# Antibody variants against a DUF721 domain-containing protein

The target is a DUF721 domain-containing protein from Bacteroidota, with the sequence: MQKKNSQPISKAMSDFFSANSELKMKLAEYRAVNGWNEVLGEGVSKYTRNVYFRRNILYVQLSSAVLRAELLMNKKGLIDKINEYAESPVVKDIVLR

The starting antibody Fv is: VH: QVQLQESGPGLVKPSETLSLTCTVSGFSASKYVVHWVRQAPGKGLEWLGVILNPEETHYNTPFTSRLTISVDTSKNQFSLKLSSVTAADTAVYYCARTSHVILVHWGQGTLVTVSS VL: EIVLTQSPDFQSVTPKEKVTITCRASQSVSTFVHWYQQKPDQSPKLLIKHASTLMSGIPSRFSGSGSGTDFTLTINSLEAEDAATYYCQQTVSDPYTFGQGTKLEIK

Folding the sequences together gives this model.
Amino acid sequence: MQKKNSQPISKAMSDFFSANSELKMKLAEYRAVNGWNEVLGEGVSKYTRNVYFRRNILYVQLSSAVLRAELLMNKKGLIDKINEYAESPVVKDIVLR
Amino acid sequence: QVQLQESGPGLVKPSETLSLTCTVSGFSASKYVVHWVRQAPGKGLEWLGVILNPEETHYNTPFTSRLTISVDTSKNQFSLKLSSVTAADTAVYYCARTSHVILVHWGQGTLVTVSS
Amino acid sequence: EIVLTQSPDFQSVTPKEKVTITCRASQSVSTFVHWYQQKPDQSPKLLIKHASTLMSGIPSRFSGSGSGTDFTLTINSLEAEDAATYYCQQTVSDPYTFGQGTKLEIK
């Protein structure tokens, strides 16, 4: 919680919205990473070695070239599903390795 | 719904090229991976290969010099060619679509006999 | 290449008995083994995915277990309709090899 002594109400509200926006973004990033395994099902998660998020890109390491090809054929659909789970359009692209 | 149907000649002469087509419906050939599997009469299933995209195919080792798998997305068709066939290539040939790597949807199969 | 060896090759079985089929991999395949049933003149049908997950519509008398190199398909109380050939398959890496098959017949 930020404490502001003699600052204007508008500055205090701006600080609150900035902090709230940063928290929402961090939560959305966390949900995007978890969403890979939670939304796409066990068929995908069993072949997933690692998932991490960096600069609006979700990086996924897969143990199957076949699964990678399957998922690449519908990359936009994957992005849409993950962002729906994240409740924010935080993922701009997915890199499948 | 999802259907795969193999078609091709029932009889092929030794040393010639076996050519098969897998016509798919209920899904787009550009959106899914299809494998080829064969089964000699009275024998087990033998994985032949997979096409991941028009430029990337993976073949089972014994077939790398004779096998060509391709896709024509405009016709919703996959194709298999096996050159220099012998009687050992007599088999039922299947195409199968994956659901997350696993062969869930199979065609009915087509028997190809290699004989003079 | 990963070789899958099934046992037995053939078994004649009395209805209602428990049947166990094994699949051994030449190297670890984790849980990436799948079981198929094939009746005469039919295409293979997926029964169990990832060693132990029963596919929708498959009777609960079928079950699977295993991890690493040793896998088991169990039919708890054999029905006449279960007479078929059973195959395991690994999907860790290409070539995505099958076991040689186990044929079950009803006595």

The site is mostly helical and spans two stretches of the target. One presents G43, V44, K46 and Y47, and the other places the acidic E70 among the nonpolar A65, V66, L67, A69 and M73. The antibody's CDR-H3 loop reaches both, flanked by the other heavy-chain and light-chain loops. Residues are numbered sequentially along each chain, not by an antibody convention.

All structures and binding changes here are computed, not measured. Each variant is built on and compared with the baseline, the best design up to that point.

## CDR-H3 and the surrounding loops

Heavy-chain V101K, in CDR-H3, makes predicted binding far weaker. The original valine nestles against target Y47, V66 and L67 while its backbone hydrogen-bonds to target E70. With lysine, the antibody cannot be placed reliably on the target, probably because a long, charged side chain is costly to bury in this hydrophobic patch.

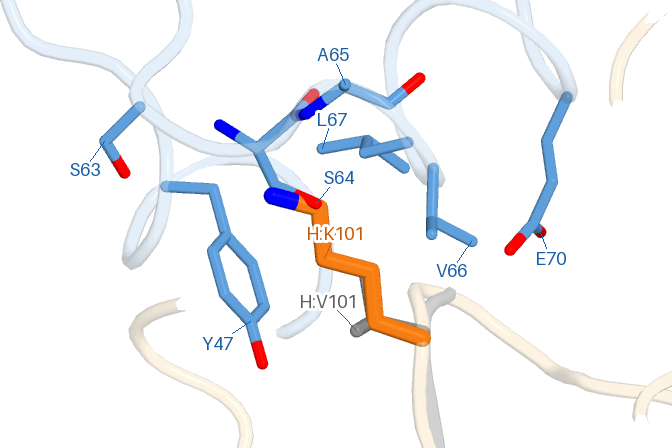
Heavy-chain V101K is laid onto the earlier design's pose, with the old side chain in gray, the new one in orange, and target residues including Y47, V66, L67 and E70 in blue. Throughout, dashed lines are the polar contacts of just the one model drawn; the text follows the consensus of the predictions, so the two can differ.

Pairing heavy-chain Y32R in CDR-H1 with heavy-chain S99K in CDR-H3 leaves predicted binding about the same. Before and after, position 32 only grazes target M73, and position 99 only grazes target E70. The added positive charges find no salt-bridge partner, and neither is kept.

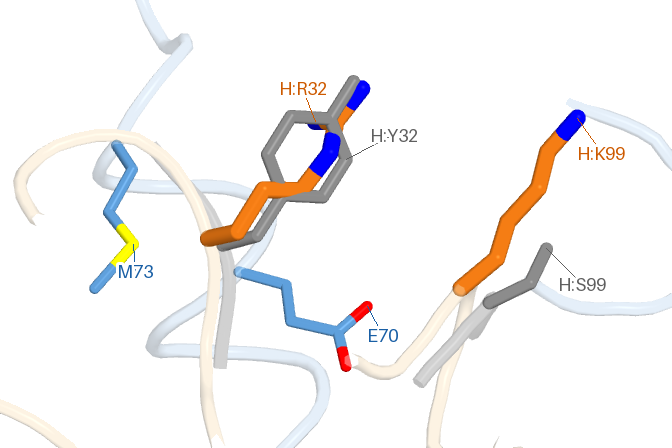
Heavy-chain Y32R and S99K are shown with target E70 and M73.

With light-chain Y96E, in CDR-L3, predicted binding is weaker. The tyrosine rests against target V66, whereas the glutamate variant has no dependable modelled pose. A carboxylate is likely a poor substitute for an aromatic ring beside a nonpolar valine.

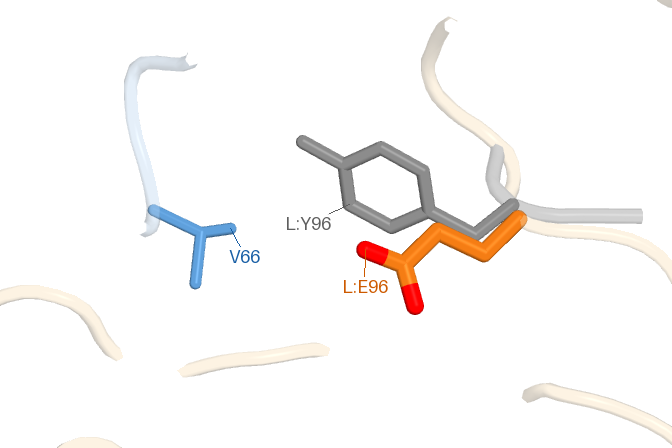
Light-chain Y96E appears beside target V66.

Heavy-chain S30N, in CDR-H1, has little effect on predicted binding. Serine and asparagine are both small and polar, and each makes only marginal contact with target M73. The serine stays.

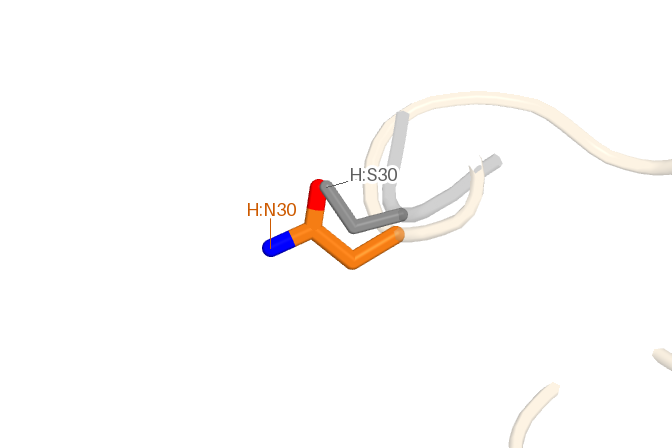
Heavy-chain S30N is shown with no target residue close enough to draw.

Predicted binding is far weaker with heavy-chain V101S. The valine's fit against target Y47, V66 and L67 gives way to an uncertain binding arrangement. Since small, neutral serine fares as poorly as long, charged lysine, the shared problem appears to be the loss of a compact hydrophobic side chain.

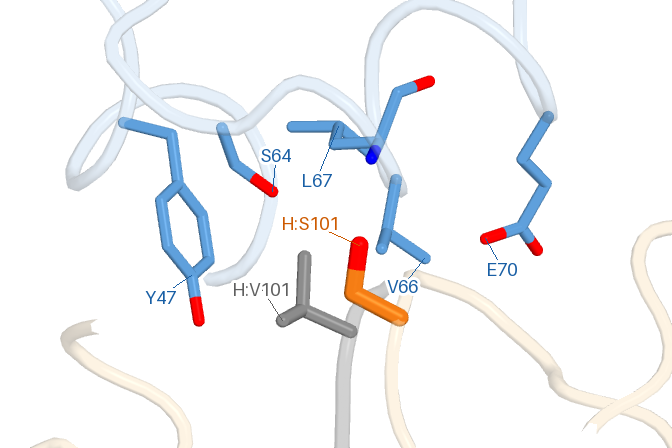
Heavy-chain V101S is shown among target Y47, S64, V66, L67 and E70.

Light-chain S30D, in CDR-L1, gives stronger predicted binding and replaces the starting design as the baseline. Neither residue holds a consistent contact with the target, so contacts do not explain the gain. Longer-range attraction to target K46, which lies against the same loop, is one possibility.

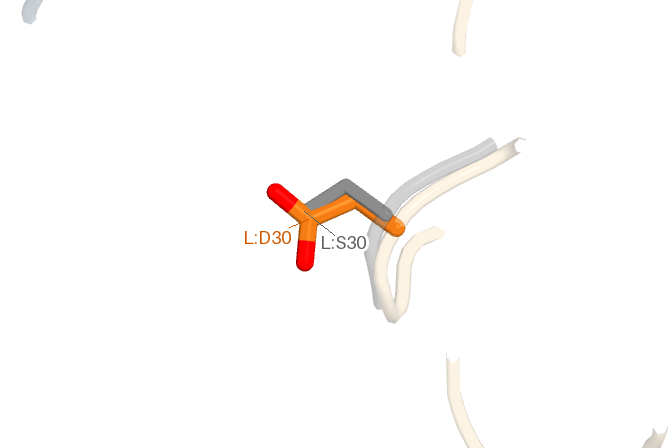
Light-chain S30D is shown without target residues, as none is near enough to draw.

Heavy-chain H100L, in CDR-H3, leaves predicted binding essentially unchanged. Histidine lies against target G43, V44 and L67. Leucine gives up the L67 contact but keeps the others, along with the backbone hydrogen bond to target E70. The imidazole ring therefore seems dispensable, although the baseline retains it.

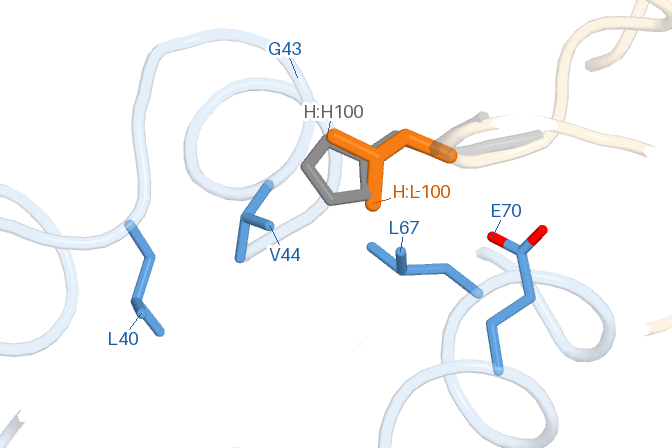
Heavy-chain H100L is drawn with target L40, G43, V44, L67 and E70.

Together, heavy-chain S30E and light-chain Y96F make predicted binding weaker. The glutamate skims target M73 as serine does, and the phenylalanine still meets target V66, but heavy-chain H100 loses its contact with target G43. The cost could come from the added charge, the missing tyrosine hydroxyl or both.

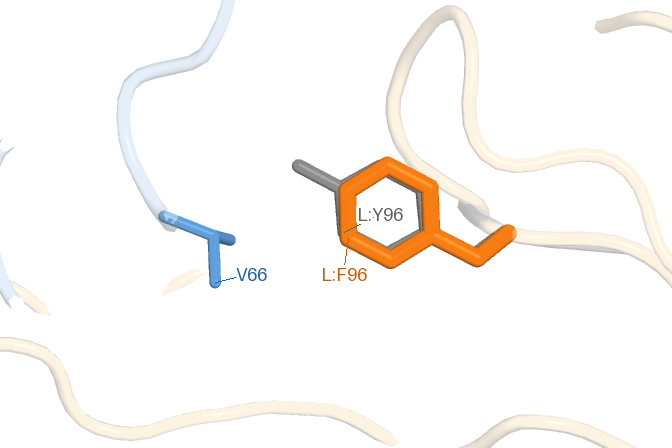
Light-chain Y96F appears next to target V66.

## The heavy chain along target A65 to M73

The CDR-H3 pair of heavy-chain T98S and S99E makes predicted binding far stronger, and both mutations enter the baseline. Position 98 hydrogen-bonds to target E70 before and after, and position 99 stays at that residue's fringe, so the contacts offer no clear explanation. Removing threonine's methyl group may let the hydroxyl approach the carboxylate more comfortably, but this variant cannot separate the two mutations.

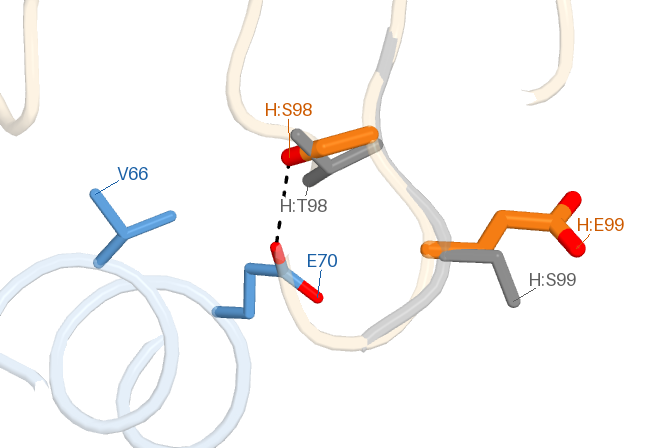
Heavy-chain T98S and S99E are shown with target V66 and E70.

Combining heavy-chain S98F and H100N leaves predicted binding far weaker. In the baseline, S98 hydrogen-bonds to target E70 and H100 covers target G43, V44 and L67, while the variant yields no trustworthy pose. Phenylalanine replaces a hydroxyl with bulk, and asparagine offers less packing surface than histidine or leucine, so either could contribute.

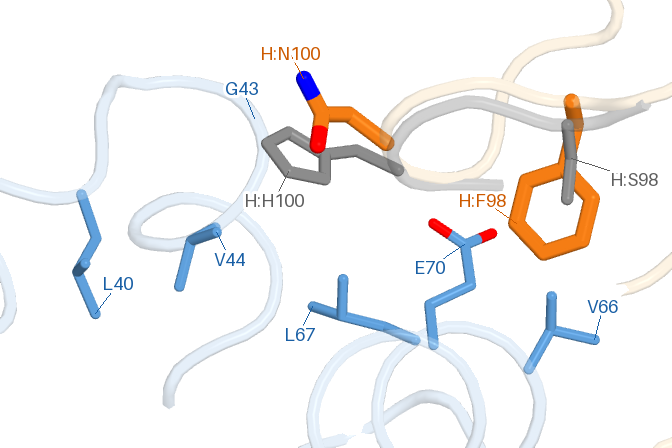
Heavy-chain H100N and S98F are laid onto the earlier design's pose, near target residues including G43, V44, L67 and E70.

Predicted binding holds steady with heavy-chain E99T, and the glutamate is retained. Both side chains make only glancing contact with target E70. A negative charge thus seems unnecessary here, which points indirectly to heavy-chain T98S as the main source of the earlier gain.

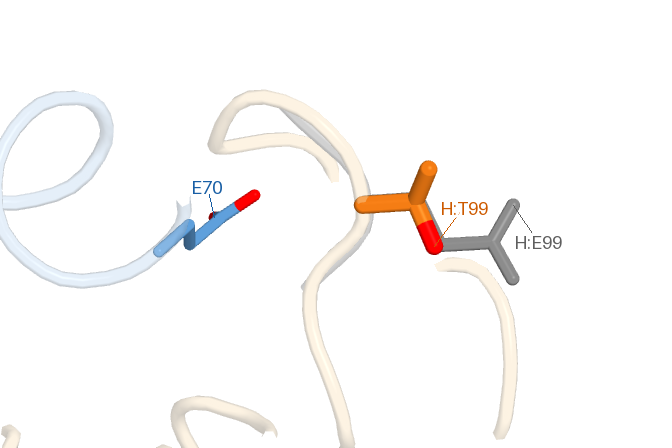
Heavy-chain E99T is drawn beside target E70.

Heavy-chain L52V, in CDR-H2, results in far weaker predicted binding. Leucine spans target A65, V66 and A69, but the shorter valine no longer reaches A65, and heavy-chain V33 also loses contact with target A69. Hydrophobicity alone appears insufficient: alanines project little from a helix, so covering them probably takes leucine's extra reach.

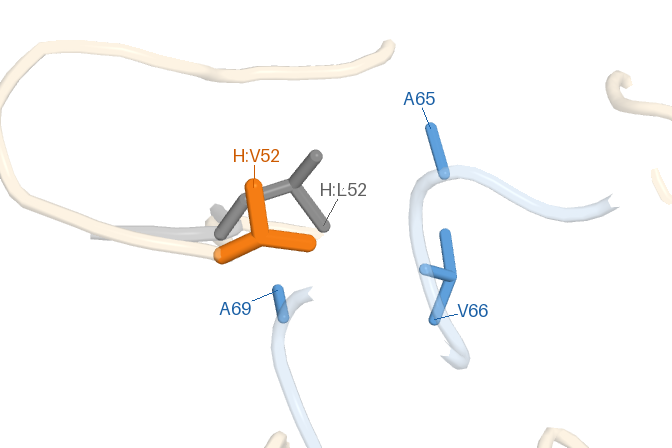
Heavy-chain L52V is shown with target A65, V66 and A69.

## The light-chain loops and neighboring heavy-chain positions

Heavy-chain Y32F with light-chain V92L, in CDR-L3, produces no appreciable change in predicted binding. The first position still brushes target M73, and the second still brushes target S63. These conservative mutations at the rim seem to have little surface to gain or lose, and neither is carried forward.

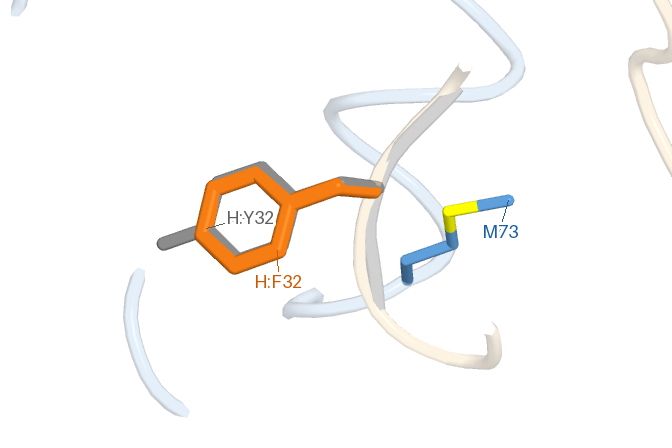
Heavy-chain Y32F appears with target M73.

Predicted binding is stronger with light-chain F32L, in CDR-L1, which joins the baseline. Both residues sit against target K46 and Y47, so a change of partners does not account for the result. Leucine may fit between the lysine's aliphatic stem and the tyrosine ring better than a flat phenyl group does.

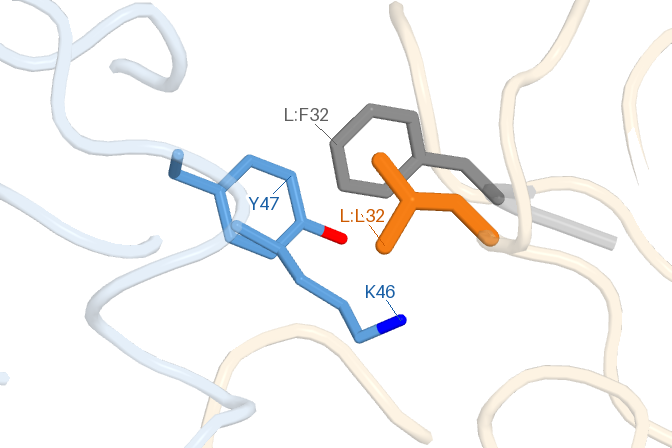
Light-chain F32L is shown with target K46 and Y47.

Heavy-chain E99D leaves predicted binding about level and is not adopted. Where glutamate only skirts target E70, aspartate brings its negative charge close to it, and heavy-chain H100 loses contact with target G43 and V44. These changes look unfavorable, and the contacts do not reveal why they cost so little.

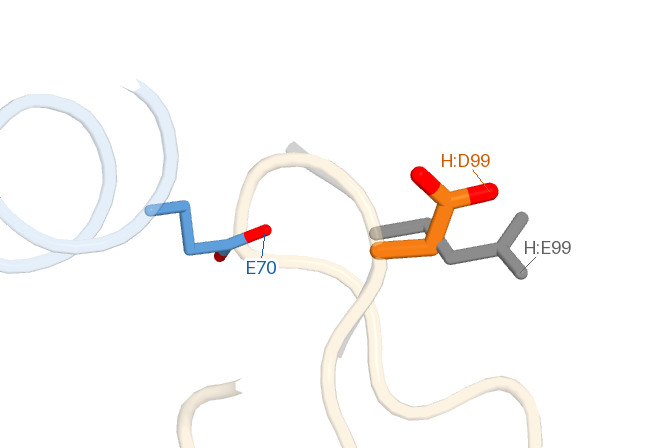
Heavy-chain E99D is drawn next to target E70.

Light-chain H50G, in CDR-L2, makes little difference to predicted binding. Histidine leans on target K46, whereas glycine keeps no persistent target contact. The histidine remains in the baseline, but its contact apparently contributes little overall.

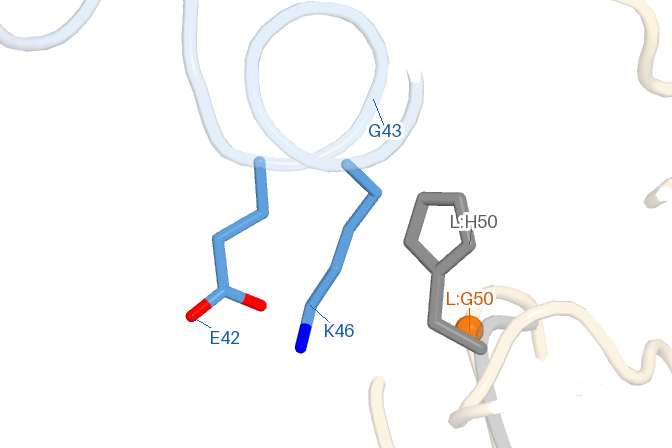
Light-chain H50G is shown with target E42, G43 and K46.

With heavy-chain K31Y in CDR-H1 and heavy-chain V101Q in CDR-H3, predicted binding is far weaker. Position 31 has only a slight contact with target M73 in either form. Glutamine keeps the valine's contacts and adds hydrogen bonds to target Y47 and S64. Elsewhere, light-chain D30 gains contact with target K46, and light-chain T31 hydrogen-bonds to target E42. However, heavy-chain V33, H35 and H100 lose their packing against target A69, V66 and V44, respectively.

The new polar bonds may not repay the cost of burying an amide and loosening the nonpolar contacts. That reading agrees with the lysine and serine variants at heavy-chain position 101, though a contribution from K31Y cannot be excluded.

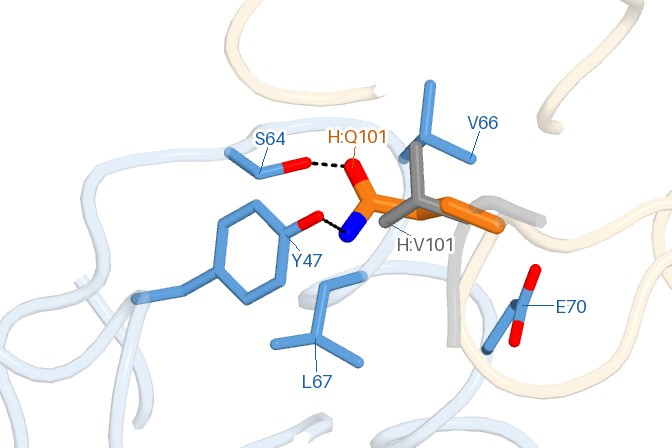
Heavy-chain V101Q is shown among target Y47, S64, V66, L67 and E70.

Light-chain T53R, in CDR-L2, leaves predicted binding much as it is and is not kept. Threonine scarcely reaches target E42, while arginine forms a salt bridge with it. At the edge of the interface, the attraction may be offset by the cost of displacing water and fixing a flexible side chain in place.

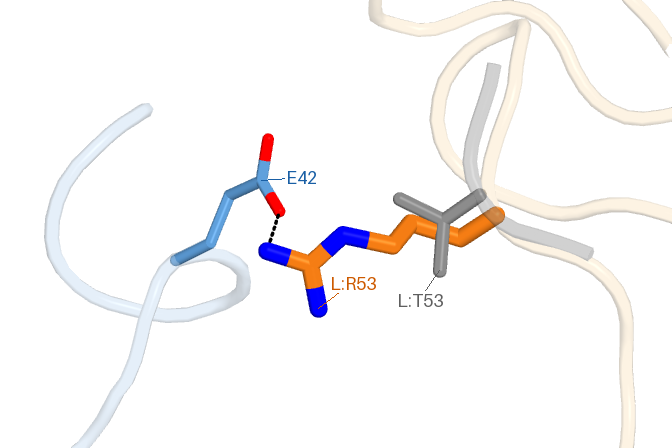
Light-chain T53R appears beside target E42.

## The whole interface

The best design carries heavy-chain T98S and S99E with light-chain S30D and F32L. Its interface is modelled with confidence, and its predicted binding is far stronger than that of the starting antibody.

Its sequence is: VH: QVQLQESGPGLVKPSETLSLTCTVSGFSASKYVVHWVRQAPGKGLEWLGVILNPEETHYNTPFTSRLTISVDTSKNQFSLKLSSVTAADTAVYYCARSEHVILVHWGQGTLVTVSS VL: EIVLTQSPDFQSVTPKEKVTITCRASQSVDTLVHWYQQKPDQSPKLLIKHASTLMSGIPSRFSGSGSGTDFTLTINSLEAEDAATYYCQQTVSDPYTFGQGTKLEIK

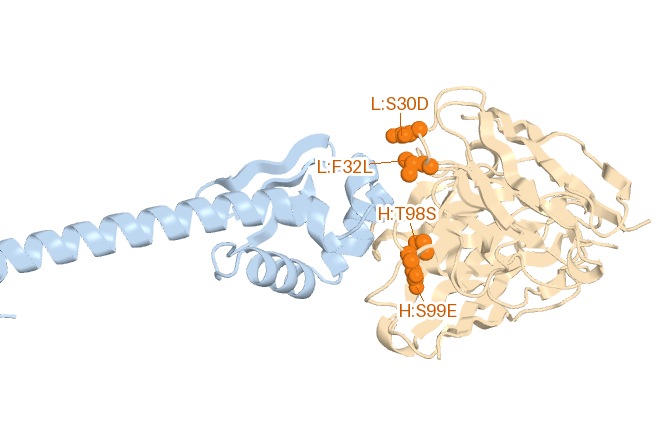
The final complex is shown with the target in pale blue, the antibody in pale orange, and the side chains that differ from the start as orange spheres.

The predictions favor closely fitted hydrophobic side chains around a hydrogen-bonded target E70. That glutamate is best served by a small serine at heavy-chain 98, together with the backbone of heavy-chain 100 and 101. The preferred packing comes from heavy-chain V101 against target Y47, V66 and L67, heavy-chain L52 across target A65, V66 and A69, and light-chain Y96 on target V66. Heavy-chain 100 accepts histidine or leucine. Beside target K46 and Y47, leucine is favored over phenylalanine at light-chain 32, with aspartate nearby at light-chain 30. Light-chain T31 and T91 also hydrogen-bond to these target residues, though no variant tests their importance.

The predictions argue against polar or charged residues at heavy-chain 101, a shorter side chain at heavy-chain 52, glutamate at light-chain 96, and bulk at heavy-chain 98 combined with asparagine at 100. Heavy-chain 32 and 99 and light-chain 50, 53 and 92 appear tolerant, and even a new salt bridge at the rim brings no clear gain in predicted binding.